Q: The target is a bacterial (R)-specific enoyl-CoA hydratase: MNAAFQPTDPSVDHVDQIAFEDLVIGQTAEIRHEVSEEGVRTFAHLTGDTNPIHLSEAYAANTRFGGRIAHGLYTASLISAVLGTKLPGPGAVYLSQTMKFRAPVRLGDVVVTQVEITALDPGRQRATFFCTCSVGDKVVLDGEAQVMVPSRSEIEAELA

The starting design is a 92-residue minibinder: SDADQEAKQLFYRILQRMPDDPELRDKMIVGRQRRRKALEAGDDELAAEIARKMRELVEKVKGSDDREKLRKALEYVLAYDLRVAAALRAAR

Predicted starting complex, target first:
Amino acid sequence: MNAAFQPTDPSVDHVDQIAFEDLVIGQTAEIRHEVSEEGVRTFAHLTGDTNPIHLSEAYAANTRFGGRIAHGLYTASLISAVLGTKLPGPGAVYLSQTMKFRAPVRLGDVVVTQVEITALDPGRQRATFFCTCSVGDKVVLDGEAQVMVPSRSEIEAELA
Amino acid sequence: SDADQEAKQLFYRILQRMPDDPELRDKMIVGRQRRRKALEAGDDELAAEIARKMRELVEKVKGSDDREKLRKALEYVLAYDLRVAAALRAAR
């Protein structure tokens, strides 16, 4: 009965990795993400940040924001998604992130998160990214990330 | 190169220091992103119009030292983005 409960899934096991040597200054990647009530509630419960400004419309309506807003770090987490899944993608090690919260993000907003390589340091295998989160033409969050990216030889050694 | 890295980081760092004019900061950042997409799509007329508008915005910056620094940084990134787009089209 239970022999079929442990299927192999090659799509999860196979990982394509970008090597440090393949990175180019000016290279970009982005994602689009719609902020949902379920997403905000999940983030609040996962992290413990249950501030009513994020969860209670009755409370938030009486604040300077006039309604609920997403957690600043909910929005910031979208940078991690771009870095971890698109550029540089799997294999990269997220080292540091600076950020400034420029404007509130509301439920229903569509956030476009873009990262751009602004510096490469071969000696440390480190790439520096300028990061933005935007809603329409407004930048709601910007910052700088540093990521360590494996060399081609390191990737090949891991596959051996 | 090191010069390319320094110039790109300077452009973003100057914009990040402009909290008293967030509309300008946003227009410069999003404007550059839009121009790069226009160049990649081969829409050189749109790319040129965006560059012109960005240059006009720079001239509205108060403080002659900040304006000069941003003007130089903008011209560098605009030229760099144009060279990258030309190289990408030639490779196709």

How does it sit?

A: Binder helices 1 and 2 lie across the target's strands, with helix 4 touching one edge. All structures and binding outcomes here are computed predictions, not measurements. Each step mutates the best design so far, called the reference.

Q: Binder D26 rests on target V139 and hydrogen-bonds to its backbone. Will the target be bound less tightly after D26E?

A: Yes, less tightly, in the prediction. No reliable pose emerges. The extra methylene may push the carboxylate out of hydrogen-bonding position.

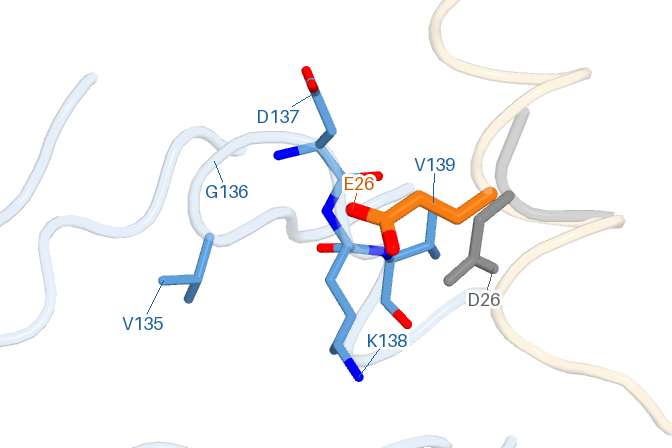
D26E on the earlier pose near target K138 and V139, with the old side chain gray, the new orange and target residues blue. Each close-up shows one of several predicted models, with close polar atoms joined by dashes; the description keeps to bonds found in a majority of the models.

Q: Binder Q33 hydrogen-bonds to target Q114 and T132. Is binding worse or better with Q33S?

A: Predicted to be worse, with the placement uncertain. Serine is probably too short to reach both partners.

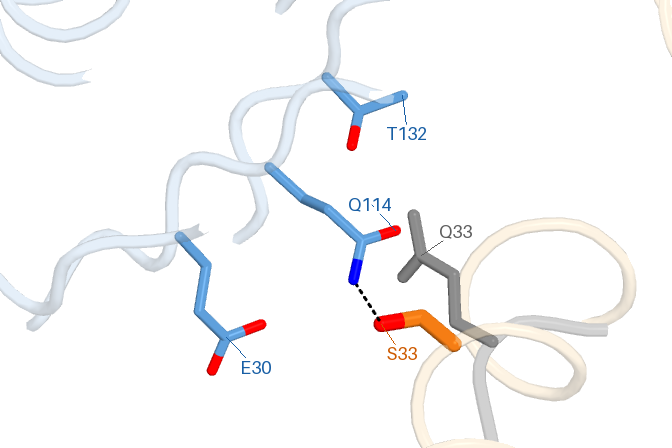
Q33S beside target E30, Q114 and T132.

Q: Binder Q5 touches target I25 and A119 and bonds to the L120 backbone, while binder I29 lies against target F130 and V139. What do Q5W and I29M do to binding?

A: They weaken predicted binding and leave no dependable pose. Tryptophan may crowd its site, or methionine may fit less snugly; the two effects cannot be separated.

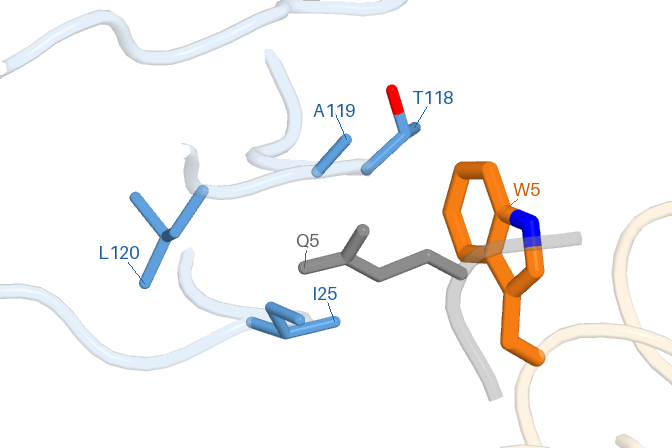
Q5W beside target I25, A119 and L120.

Q: Binder R13 has no steady partner, Q16 bonds to target D142, and both Q16 and I29 touch target F130. Is complex formation favoured or disfavoured by R13H, Q16R and I29H?

A: Disfavoured, as modelled. The arrangement is unresolved, though a polar histidine at 29 could suit that hydrophobic patch poorly.

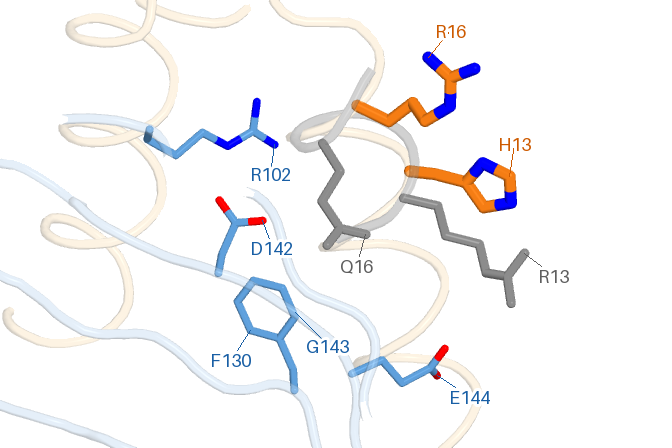
Q16R and R13H on the earlier pose, near target F130 and D142.

Q: Returning to binder Q33 and its bonds to target Q114 and T132, is Q33Y an upgrade or a downgrade?

A: A predicted downgrade, without a trustworthy pose. Smaller and larger replacements both lose, suggesting that glutamine's reach and amide fit here.

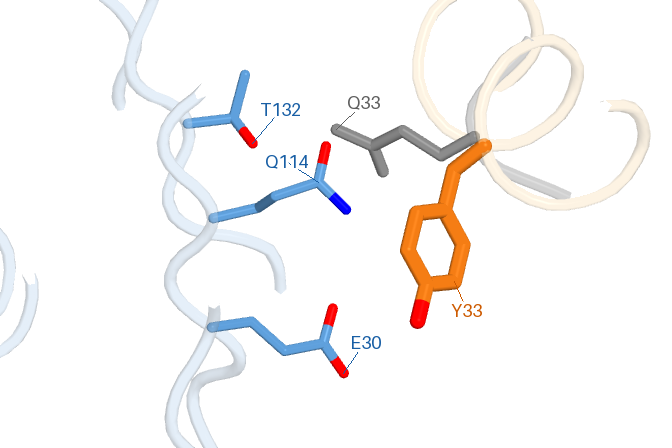
Q33Y on the earlier pose, near target Q114 and T132.

Q: Binder Q9 only grazes target T118, A119, T128 and E144. Is Q9L going to bind worse?

A: No, it is predicted to bind better and becomes the reference. L9 finds no steady partner. Binder K37 and V84 gain packing on target E30 and G26 respectively, while binder Q5 and K8 lose some contacts. These shifts do not clearly explain the gain.

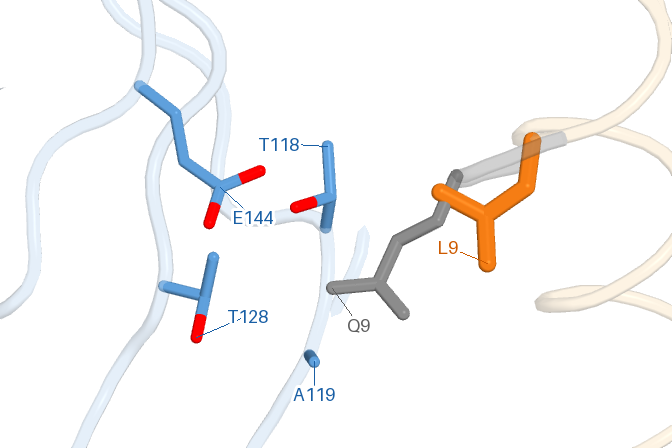
Q9L beside target T118, A119, T128 and E144.

Q: Binder R25 lies against the similarly charged target R102, and binder I29 against target V139. Will the target be held less tightly after R25Q and I29Y?

A: Yes, far less tightly by prediction, with no settled pose. Tyrosine's bulk may outweigh any relief of repulsion, though losing the arginine could also matter.

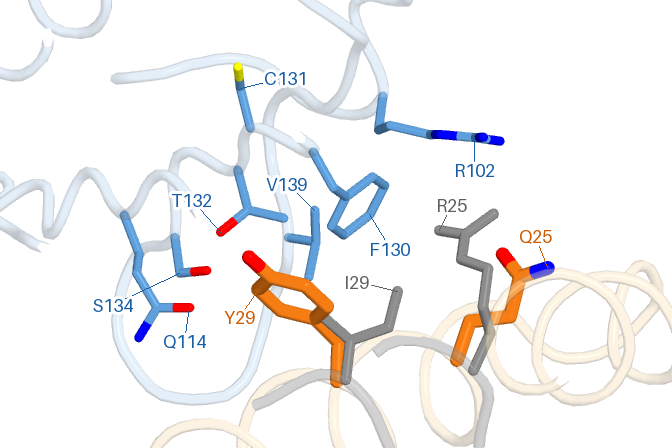
I29Y and R25Q on the earlier pose, near target R102, F130 and V139.

Q: Binder E40 just brushes target T28. Is binding worse or better with E40H?

A: Far worse, as computed, and the binder cannot be placed reliably. So faint a contact does not explain the loss.

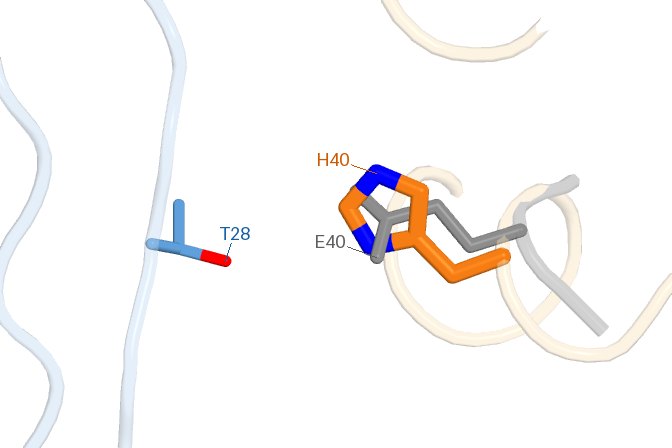
E40H beside target T28.

Q: Binder K8 forms a salt bridge with target E116 and bonds to the I117 backbone; binder V30 touches target D137. What do K8F and V30L do?

A: They strengthen predicted binding, and both are kept. F8 lies on target I25, G26 and T118, while L30 reaches target S134, D137 and V139. Broader nonpolar packing plausibly repays the lost salt bridge, but neither mutation can take sole credit.

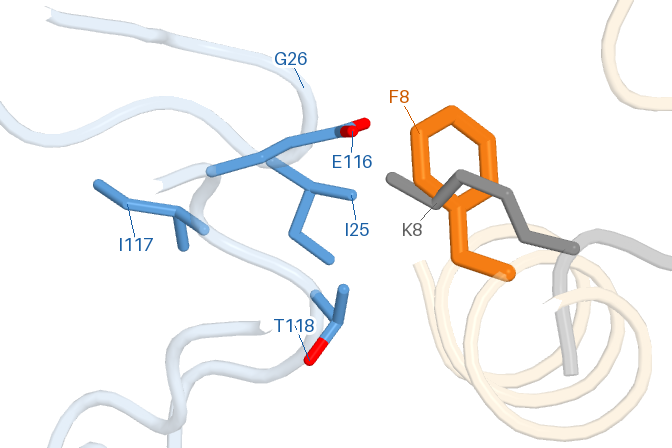
K8F beside target I25, G26, E116 and T118.

Q: Binder R32 pairs with the charge of target E116. Is complex formation favoured or disfavoured by R32K?

A: Strongly favoured in the prediction, making this the reference. K32 keeps the salt bridge, while binder R36 loses its own to target E116 and binder D81 comes close to that acid. Lysine may fit the space better, but the contacts hardly explain so large a gain.

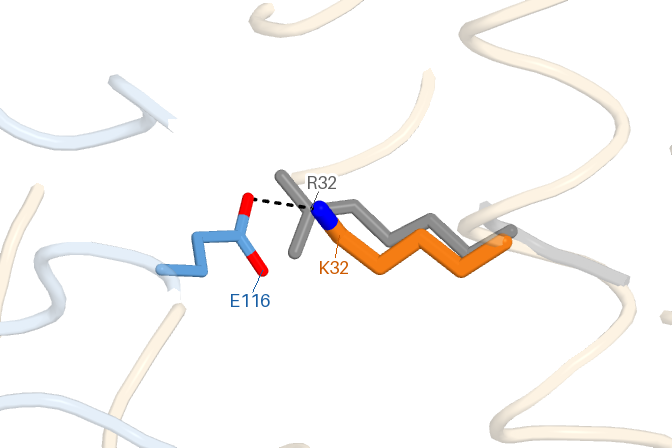
R32K beside target E116.

Q: Binder Q16 touches target F130 and hydrogen-bonds to D142 and, through backbone, R102. Is Q16R an upgrade or a downgrade?

A: Neither; a predicted sideways move, so Q16 stays. Arginine forms a salt bridge with target D142 and a bond to T98, perhaps offset by repulsion from target R102.

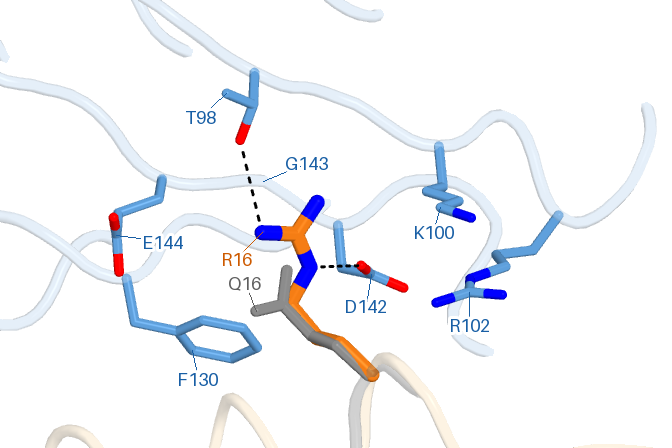
Q16R beside target T98, R102, F130 and D142.

Q: Binder L9 now touches target T118 and A119, while binder P19 and V84 lack steady partners. Is the variant with L9Q, P19D and V84R going to bind worse?

A: No, better, as modelled, and all three carry forward. The restored Q9 touches target T118, D19 in the loop forms a salt bridge with target R102, and R84 on helix 4 meets target Q27. The new charge pair is a plausible contributor, though its effect is not isolated.

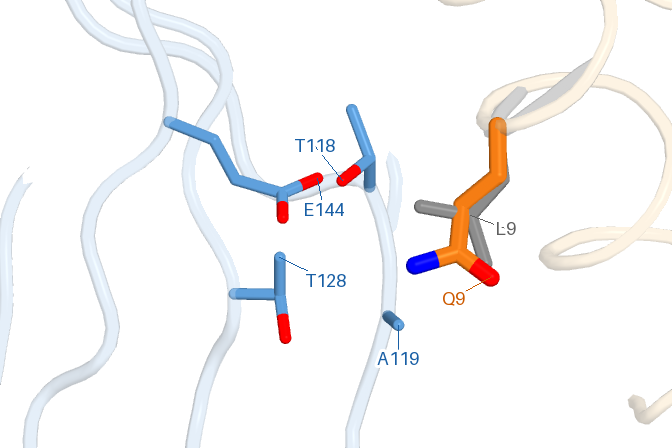
L9Q beside target T118 and A119.

Q: Binder D26 sits against target K138 and V139, bonding to the latter's backbone. Will the target be bound less tightly after D26N?

A: No, about equally tightly by prediction, and the reference stands. N26 keeps the packing without the bond, so matching aspartate's size may matter more than its charge or that bond.

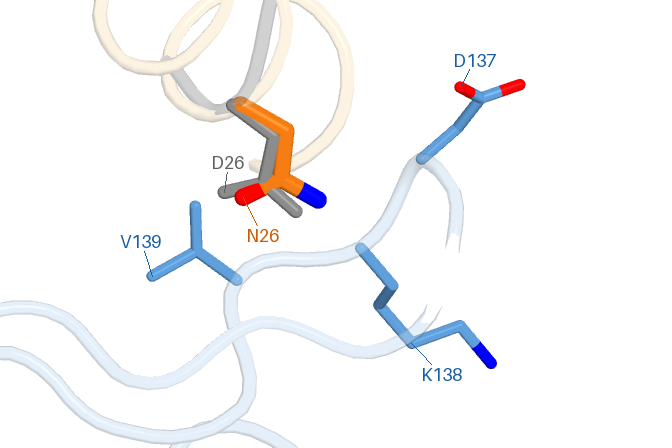
D26N beside target D137, K138 and V139.

Q: Binder Y12 covers target E116, T118 and F130 and hydrogen-bonds to E116; binder Q16 still meets target R102, F130 and D142. Is binding worse or better with Y12F and Q16R?

A: Neither; predicted binding is about unchanged, and the pair is not kept. F12 retains the packing, and R16 again pairs with target D142. Since Q16R alone is also neutral, the ring at 12 seems to matter more than its hydroxyl.

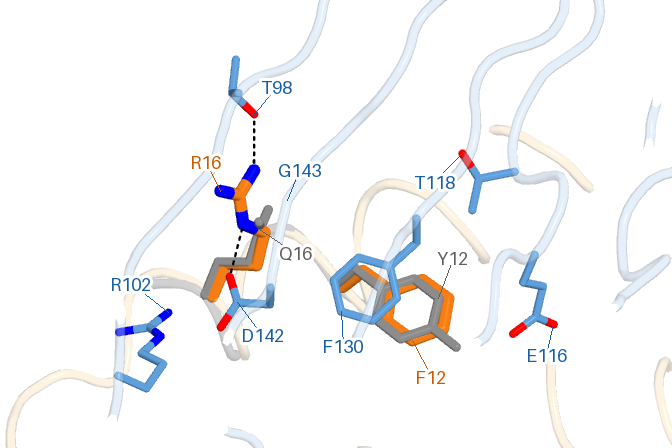
Q16R and Y12F beside target E116, F130 and D142.

Q: Binder D19 pairs with target R102, binder D26 meets target K138 and V139, and binder R36 bonds to target T28. What do D19Y, D26S and R36P do?

A: They greatly weaken predicted binding, leaving no credible pose. Proline probably disrupts helix 2, and tyrosine cannot form the salt bridge, but each mutation's share is unknown.

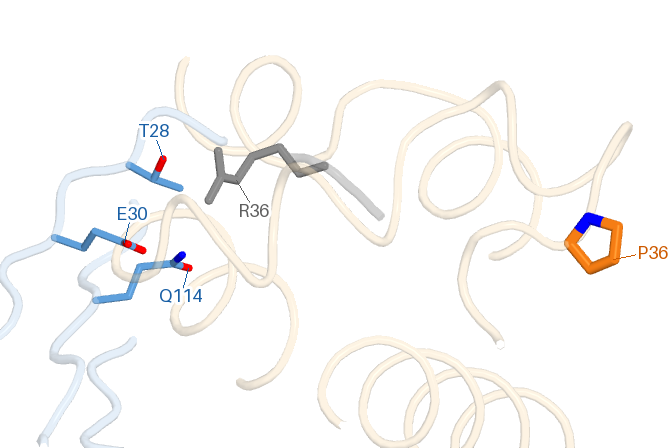
R36P on the earlier pose, near target T28, E30 and Q114.

Q: Binder D26 and L30 together cover target D137, K138 and V139, while binder Q33 touches target Q114 and bonds to T132. Is complex formation favoured or disfavoured by D26Q, L30F and Q33H?

A: Disfavoured, as computed. Q26 keeps the old contacts, F30 adds target S134 and K138, and H33 bonds to target Q114 instead of T132. Binder I29 loses target V139, and binder R34 loses its bond to the target G136 backbone. The bulkier side chains may displace their neighbours on helix 2.

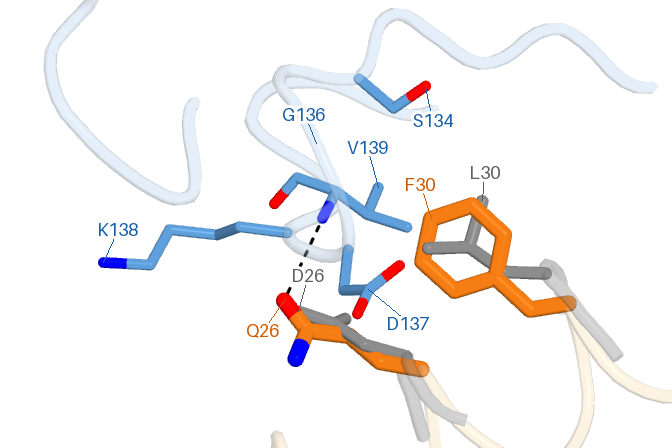
L30F and D26Q beside target S134, D137, K138 and V139.

Q: Which design ranks highest overall?

A: The one carrying K8F, P19D, V30L, R32K and V84R, with a confidently modelled interface and far better predicted binding than the start: SDADQEAFQLFYRILQRMDDDPELRDKMILGKQRRRKALEAGDDELAAEIARKMRELVEKVKGSDDREKLRKALEYVLAYDLRRAAALRAAR

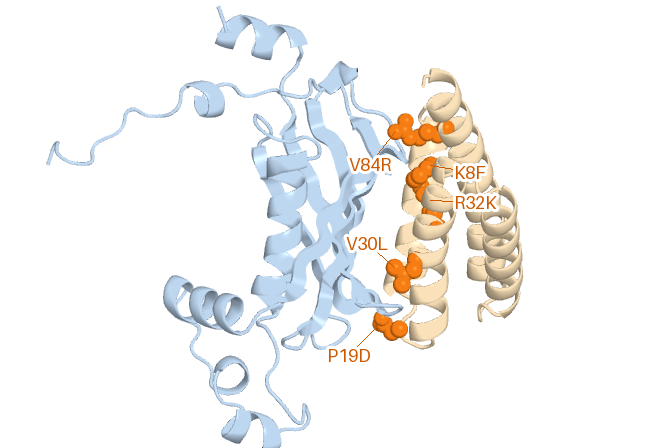
The final complex, with the target pale blue, the binder pale orange and side chains that differ from the start as orange spheres.

Q: What does this target want from a binder?

A: On binder helix 1, the predictions favour aromatic rings at 8 and 12 over the target surface spanning I25, T118 and F130. Glutamine at 5 bonds to the target L120 backbone, and either glutamine or arginine at 16 serves target D142.

On helix 2, they favour aspartate or asparagine at 26, isoleucine at 29 and leucine at 30 against target V139, and glutamine at 33 for target Q114 and T132. Lysine at 32, facing target E116, gives the clearest single gain. At the edges, an acid at 19 facing target R102 and arginine at 84 on target Q27 belong to a favoured combination.

The predictions argue against glutamate at binder position 26, serine or tyrosine at 33, and histidine at 40. Replacing I29 or putting proline in helix 2 also looks risky, though that evidence comes only from combined mutations. Extra contacts alone do not ensure better predicted binding, particularly when neighbouring residues lose theirs.